The target is a ferredoxin, a member of a family of small iron-sulfur proteins that carry electrons. The site of interest spans several strands, a short helical stretch and the neighboring loops.

Target sequence: MAFQRVGLSTRLFDRRPAVVTWVQGRPVLVARVEGQLYAIEAVCAHMGCVLLTETDGYRAVCPAHGAAYDLRTGALLQPAAVHPERSCGESNLSLPLPTYPARDVDGFLEVDLGG

The starting design is a 75-residue minibinder: NVILFMEIPEYTDPDYAKKLLKPLKEVPDIEDQIIIIKFAMVQLREMARKDKKYKKIAEKHLKELEKYLKELEKQ

Predicted starting complex, target first:
């Protein structure tokens, strides 16, 4: 278990609730909610290739069809409104979505992908 | 509710500055660009102090980033 620097300033969360960035080549949605940082797999489990790019409180939301996941646990909170007509990939179709510890160390965003 | 998308290259990448600046220029909000590039420069300086093998490469990256930051601050 090791936190790593993502190379982004946590001051970005003063301007927006969340960012999507890549950590060790994997897309991760990082959000600040009520002063705490949360990190979750950004690939939506519904289609496997659409990124979670919206948040609503503790909910990470897929823009394509509205699937929503709990930022704290990765649990599916709201299923997608439509079935996908095609699959974009094989990864990240499992639930709950992986979540990762995230923290602010002197303005540096750090995430622990486990390991 | 605008989400920022940005992949940050590894500081040890010999092409770090090029790989950072290319996607950075696509970030629409100039204040976000300034926050990101200034922070990258802080990180480069810190890593150069900790890793003497990296110092020369980091200074090259810093020079490229400083050039672009000056252009951003004129806007």
């Amino acid at each position: 278990m090791a936190f790593q620097r993502v190379g982004l300033s946590t001051r970005l969360f003063d301007r927006r609730p969340a960012v999507v960035t890549w950590v060790q080549g994997r897309p991760v949605l990082v959000a600040r909610v009520e002063g705490q940082l949360y990190a979750i797999e950004a690939v939506c489990a519904h289609m496997g290739c659409v990124l979670l790019t919206e948040t609503d409180g503790y909910r990470a939301v897929c823009p394509a069809h509205g699937a929503a996941y709990d930022l704290r646990t990765g649990a599916l909170l709201q299923p997608a409104a439509v079935h996908p007509e095609r699959s974009c990939g094989e990864s990240n179709l499992s639930l709950p979505l992986p979540t990762y510890p995230a923290r602010d160390v002197d303005g540096f965003l750090e995430v622990d992908l486990g390991g | 509710n605008v989400i920022l998308f940005m992949e940050i290259p590894e500081y040890t990448d010999p092409d770090y500055a090029k790989k950072l600046l290319k996607p950075l220029k696509e970030v629409p909000d100039i204040e976000d660009q300034i926050i990101i590039i200034k922070f990258a420069m802080v990180q480069l300086r810190e890593m150069a102090r900790k890793d003497k093998k990296y110092k020369k490469i980091a200074e090259k990256h810093l020079k490229e980033l400083e050039k672009y930051l000056k252009e951003l601050e004129k806007q």

Every structure and binding outcome here is computed rather than measured. Each variant is built on the best design so far, called the parent, and changes are always to the binder.

The starting design has no reliable modelled placement, so its contacts are unknown. Would K to E at position 38, in the second helix, bind better or worse? Far better, the prediction says, and this becomes the parent. The binder now settles in place, with its E38 just grazing target R11. Swapping positive charge for negative probably suits this arginine-rich surface, though so light a contact hardly explains the whole gain.

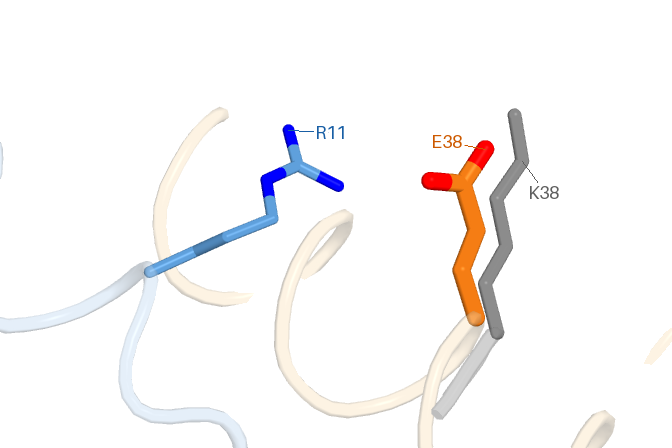
K to E at position 38 near target R11, with the old side chain gray, the new one orange and target residues blue. The close-ups each come from a single predicted structure, whose polar contacts are dashed; the discussion ignores those that don't recur across predictions.

Binder E7 rests on target W22 and hydrogen-bonds to the backbone of Q24 and G25, while binder I36 sits against target L8 and L12. What do E to V at position 7 and I to A at position 36 do to affinity? They sharply lower predicted affinity, leaving no dependable placement. Lost hydrogen bonds, thinner hydrophobic packing or both could be responsible.

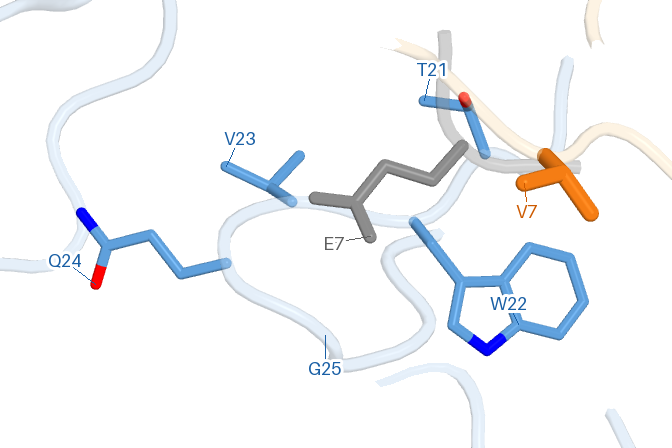
E to V at position 7, overlaid on the parent's pose near target W22, Q24 and G25.

Binder V2 touches target A18, V19, V20, L29 and T53, and binder D32 forms salt bridges with target R15 and R16. Do V to T at position 2 and D to Y at position 32 hurt? Yes, predicted binding falls steeply, and the placement becomes uncertain. Replacing the arginines' acidic partner with a bulky ring is a plausible cause, though neither change is tested alone.

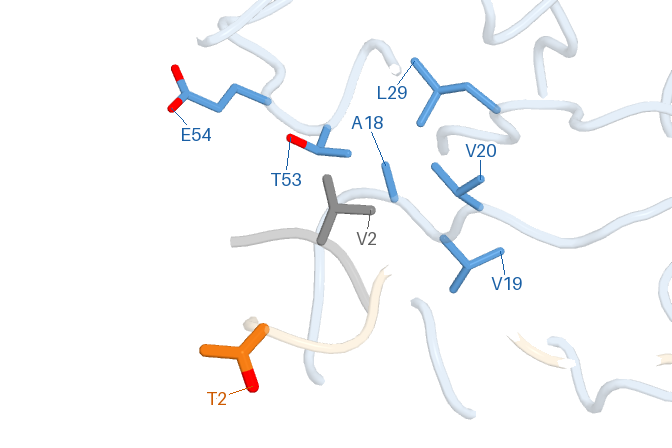
V to T at position 2, overlaid on the parent's pose near target A18, V19, V20 and T53.

Binder D29, in a loop, also pairs with target R15 and R16. Does D to E at position 29 leave binding unchanged? Essentially yes, by prediction, so the parent stays. The longer acid pairs only with target R16, while binder D32 gains packing against target R15. Keeping the charge may matter more than its exact reach.

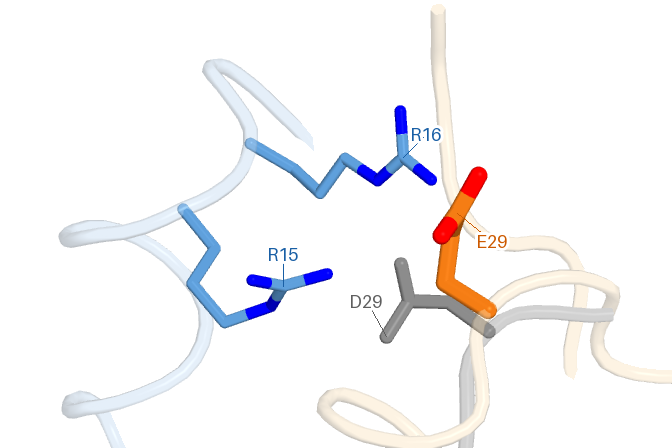
D to E at position 29 beside target R15 and R16.

The next variant combines N to G at position 1, I to A at position 3, I to L at position 8 and F to Y at position 39. The old residues touch, respectively, target T55; R16 and A18 to V20; G7 and L8; and G7 to S9, G107 and F108. Should we worry? Yes, binding is predicted to worsen. Positions 8 and 39 keep most contacts, but backbone bonds to target A18 and V20 pass from binder position 3 to positions 4 and 6. The opening segment seems to slide, perhaps at some cost in packing.

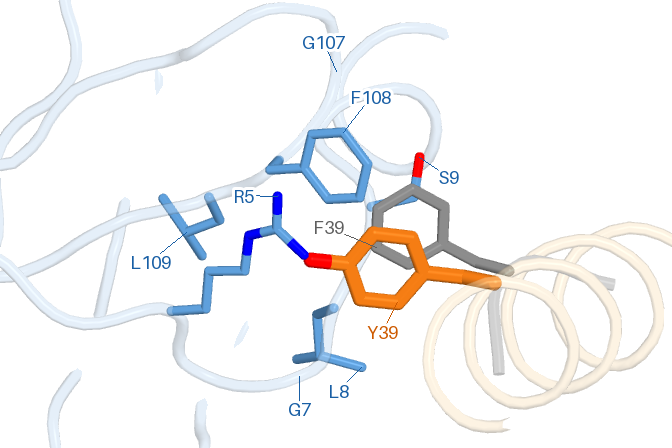
F to Y at position 39 among target G7, L8, S9 and F108.

Binder E7 meets target W22, Q24 and G25, and binder E46 forms a salt bridge with target R5. Would E to G at position 7 with E to H at position 46 bind better or worse? Far worse, as modelled, with no trustworthy placement. Both changes remove negative charge, and glycine may also loosen the binder's opening segment.

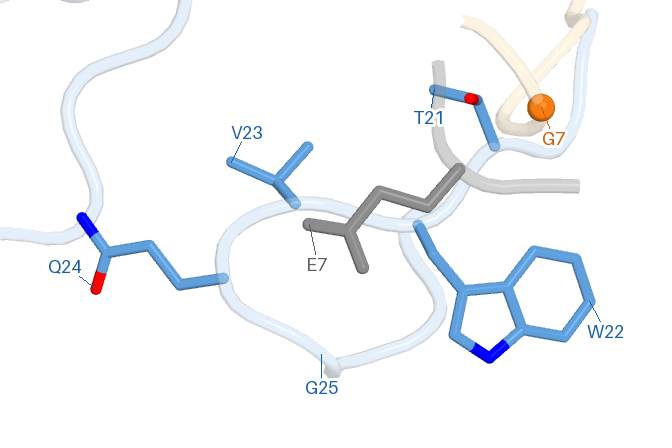
E to G at position 7, overlaid on the parent's pose near target W22, Q24 and G25.

Binder V2 lies in the patch around target V19, and binder F5 shares a backbone hydrogen bond with target V20. What do V to N at position 2 and F to V at position 5 do to affinity? They raise it in the prediction, and both carry forward. The backbone of binder N2 bonds to target R16, binder V5 nestles against target V20 and W22, and binder I3 gains packing with target A18, T53 and E54. Valine favors extended chains, so the segment may now fit the target's strand better.

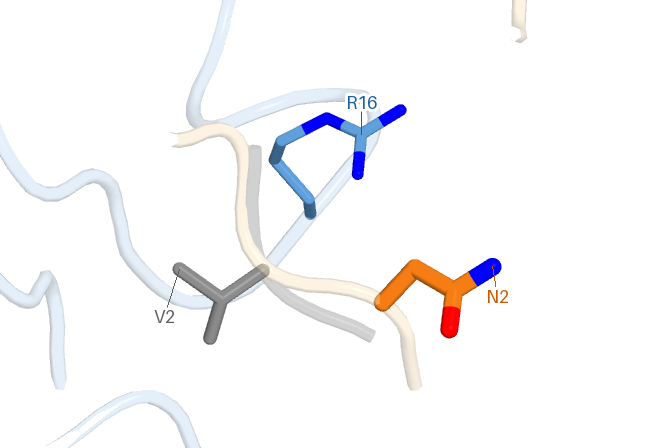
V to N at position 2 near target R16, with the old binder overlaid on the new pose.

Binder I3 now touches target A18, V19, L29, T53 and E54, while binder Q43 leans on target F108. Do I to V at position 3 and Q to E at position 43 hurt? No, they help predicted binding, giving a new parent. Both positions keep their contacts, and binder E43 adds a salt bridge to target R5. That pairing may contribute, as may a neater fit for valine.

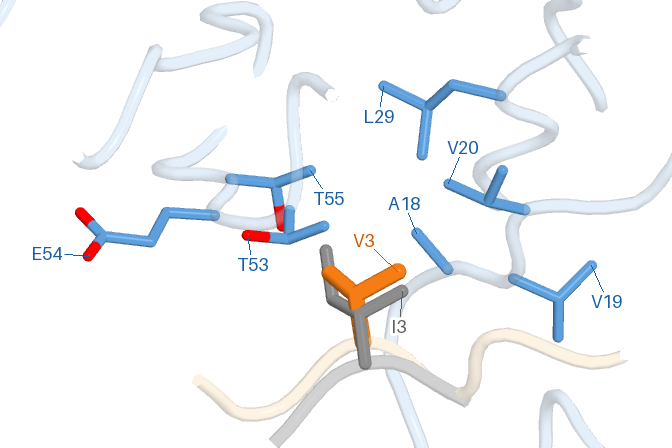
I to V at position 3 among target A18, V19, L29, T53 and E54.

Binder L4 touches target L12 and V19 and pairs its backbone with target A18 and V20; binder E7 rests on target W22. Do L to F at position 4 and E to Y at position 7 leave binding unchanged? No, computed binding drops heavily. Binder Y7 still meets target W22, while binder F4 reaches target R16 but loses the backbone bond to A18. The ring may pry the backbones apart, though losing the acid could also matter.

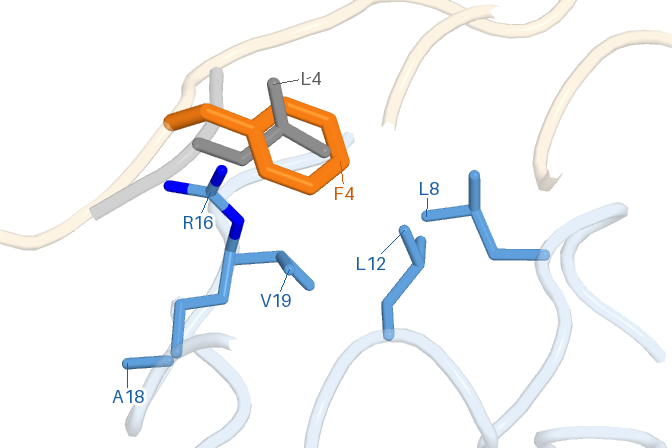
L to F at position 4 near target L12, R16, A18 and V19.

Next come V to E at position 3, V to M at position 5, D to Y at position 32 and E to V at position 43. The valines cover the target's strand from A18 to W22, and the acids pair with target R15, R16 and R5. Is there cause for concern? Yes, predicted binding is far worse, with no reliable placement. Putting charge into a largely nonpolar patch while removing salt bridges probably combines several penalties.

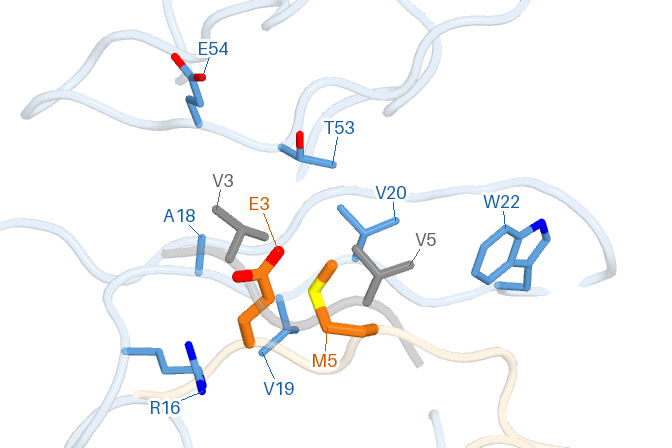
V to E at position 3 and V to M at position 5, overlaid on the parent's pose near target V19, V20 and W22.

Binder M6 bonds through its backbone to target V20 and T21, and binder Y11 only brushes target G7. Would M to L at position 6 with Y to V at position 11 bind better or worse? Neither: the prediction is about the same, and the parent stays. Binder L6 keeps the backbone bonds and V11 makes no lasting contact, suggesting the tyrosine adds little.

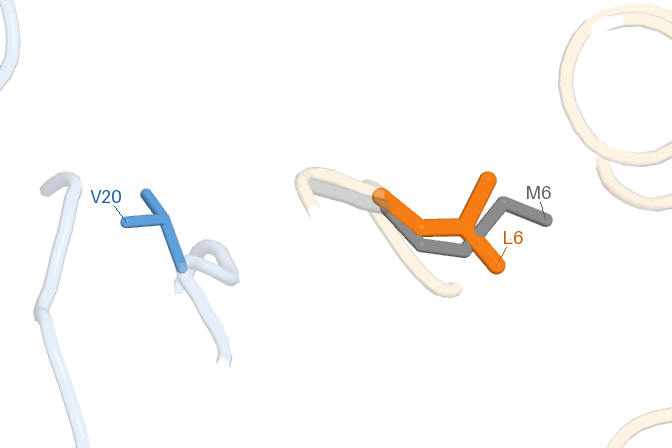
M to L at position 6 beside target V20.

Binder N1 hydrogen-bonds to target T53, and binder M6 holds target V20 and T21. What do N to H at position 1 and M to Y at position 6 do to affinity? Predicted affinity holds steady, so neither is kept. Binder H1 shifts to target E54 and P63, perhaps an even trade, while binder Y6 preserves the backbone bonds, which do not involve its side chain.

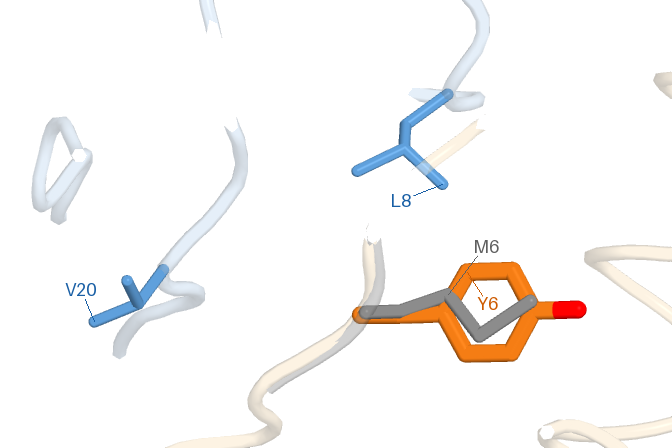
M to Y at position 6 near target L8 and V20.

Consider N to D at position 2, D to E at position 29, F to L at position 39 and E to L at position 43. The old residues touch, respectively, target P17; R15; the patch around L8 and F108; and R5 and F108. Does this combination hurt? No, modelled binding is essentially unchanged, and the parent stays. Most contacts survive, and binder L43 lies against target R5 and F108. That packing, or the new acid at position 2, may offset the lost salt bridge.

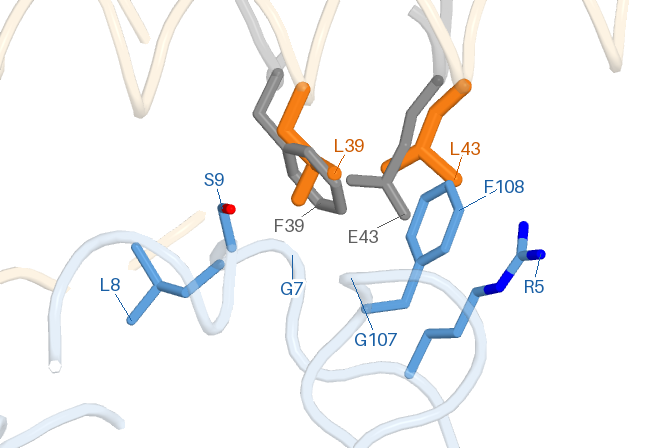
F to L at position 39 and E to L at position 43 near target R5, L8 and F108.

Binder N1 bonds to target T53, binder M6 to target V20 and T21, and binder F39 covers the target's L8 and F108 patch. Binder E71, in the third helix, has no lasting contact. Do N to S at position 1, M to I at position 6, F to V at position 39 and E to I at position 71 leave binding unchanged? No, predicted binding goes up, and all carry forward.

Binder S1 bonds to the backbone of target T53, binder I6 adds packing with target L8, and binder V39 retains target L8, S9 and F108, while binder I71 stays out of contact. Binder E38 now forms a salt bridge with target R11, and binder V42 reaches target F108. A smaller residue at position 39 may let the helix settle closer, but the credit cannot be divided.

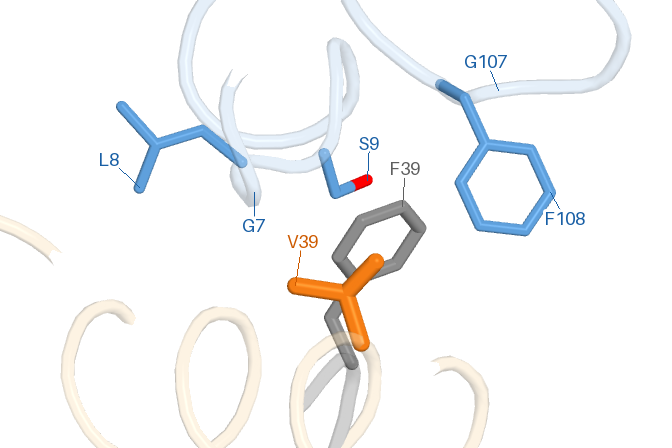
F to V at position 39 near target L8, S9 and F108.

With binder V39 against target L8, S9 and F108, should V to N at position 39 worry us? No, it seems to leave predicted binding alone, and valine stays. Asparagine keeps those contacts and bonds to the backbone of target G7, which may repay the cost of burying a polar group.

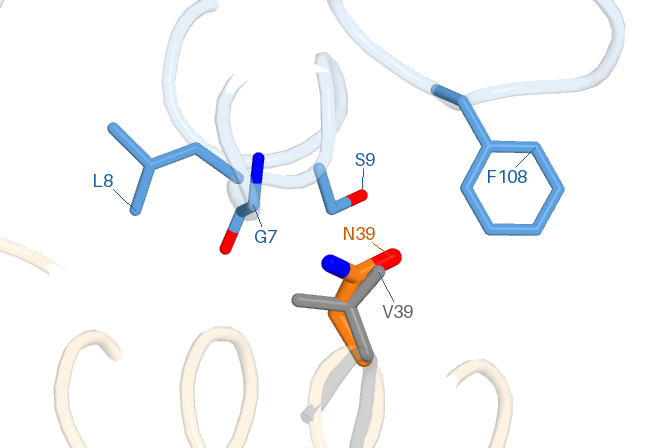
V to N at position 39 beside target G7, L8, S9 and F108.

Binder I6 touches target L8, and binder E46 pairs with target R5. Would I to M at position 6 with E to Y at position 46 bind better or worse? Worse, by prediction. Methionine keeps the backbone bonds but loses target L8, and tyrosine finds no stable partner. Either loss could explain the decline.

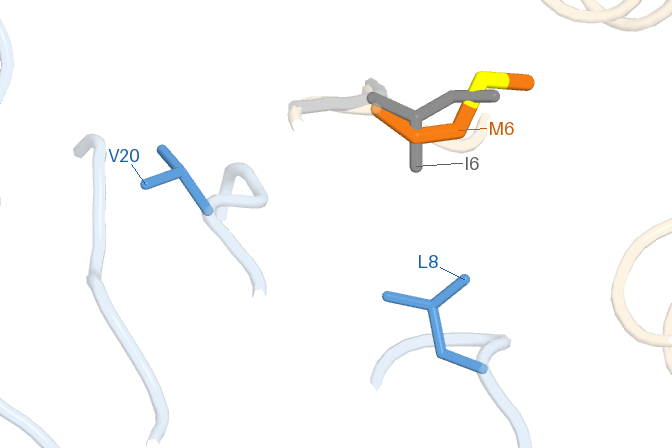
I to M at position 6 near target L8 and V20.

Binder L4 sits among target L12, R16 and V19, with backbone bonds to A18 and V20, and binder I8 touches target G7 and L8. What do L to Y at position 4 and I to R at position 8 do to affinity? They greatly lower predicted affinity. Binder Y4 hydrogen-bonds to target R16 but loses L12, V19 and the bond to A18. Binder R8 loses target L8, and the bridge from binder E43 to target R5 disappears. A poorly fitting ring and extra positive charge are both plausible causes.

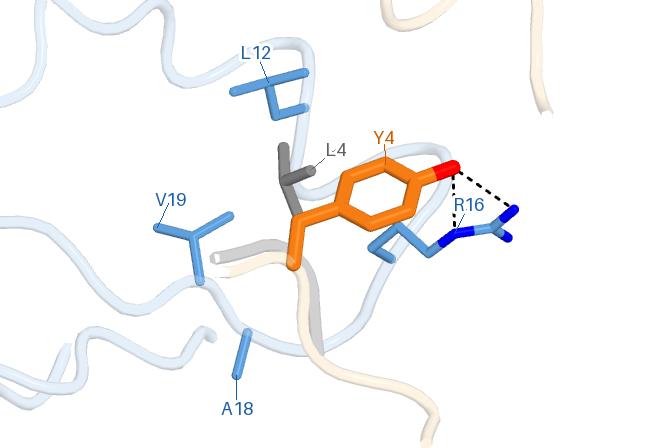
L to Y at position 4 near target L12, R16, A18 and V19.

The best design overall is the variant that introduces S1, I6, V39 and I71, on top of the binder's inherited N2, V3, V5, E38 and E43. It is predicted to bind far better than the start, with a confidently modelled interface.

Final sequence: SNVLVIEIPEYTDPDYAKKLLKPLKEVPDIEDQIIIIEVAMVELREMARKDKKYKKIAEKHLKELEKYLKILEKQ

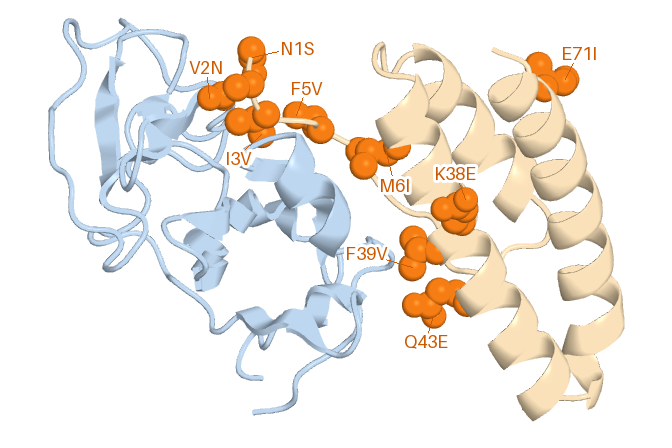
The final complex, with the target pale blue, the binder pale orange and side chains that differ from the start as orange spheres.

The predictions favor a binder that lays an extended segment along the target's strand, with positions 4 and 6 making backbone bonds to target A18, V20 and T21. Aliphatic side chains suit this segment: valine at 3 and 5, leucine at 4, and isoleucine at 6 and 8. In the binder's second helix, I35 and I36 cover target L12, while V39 and V42 meet target F108, with asparagine also acceptable at 39. Around this core, the predictions favor acids facing arginines: binder positions 29 and 32 toward target R15 and R16, 38 toward R11, and 43 and 46 toward R5, though 43 can accommodate leucine.

They disfavor lysine at binder position 38. Judging only from combined changes, they also argue against aromatic rings at 4, charge at 3 or 8, alanine at 36, and giving up the acids at 7, 32 or 46.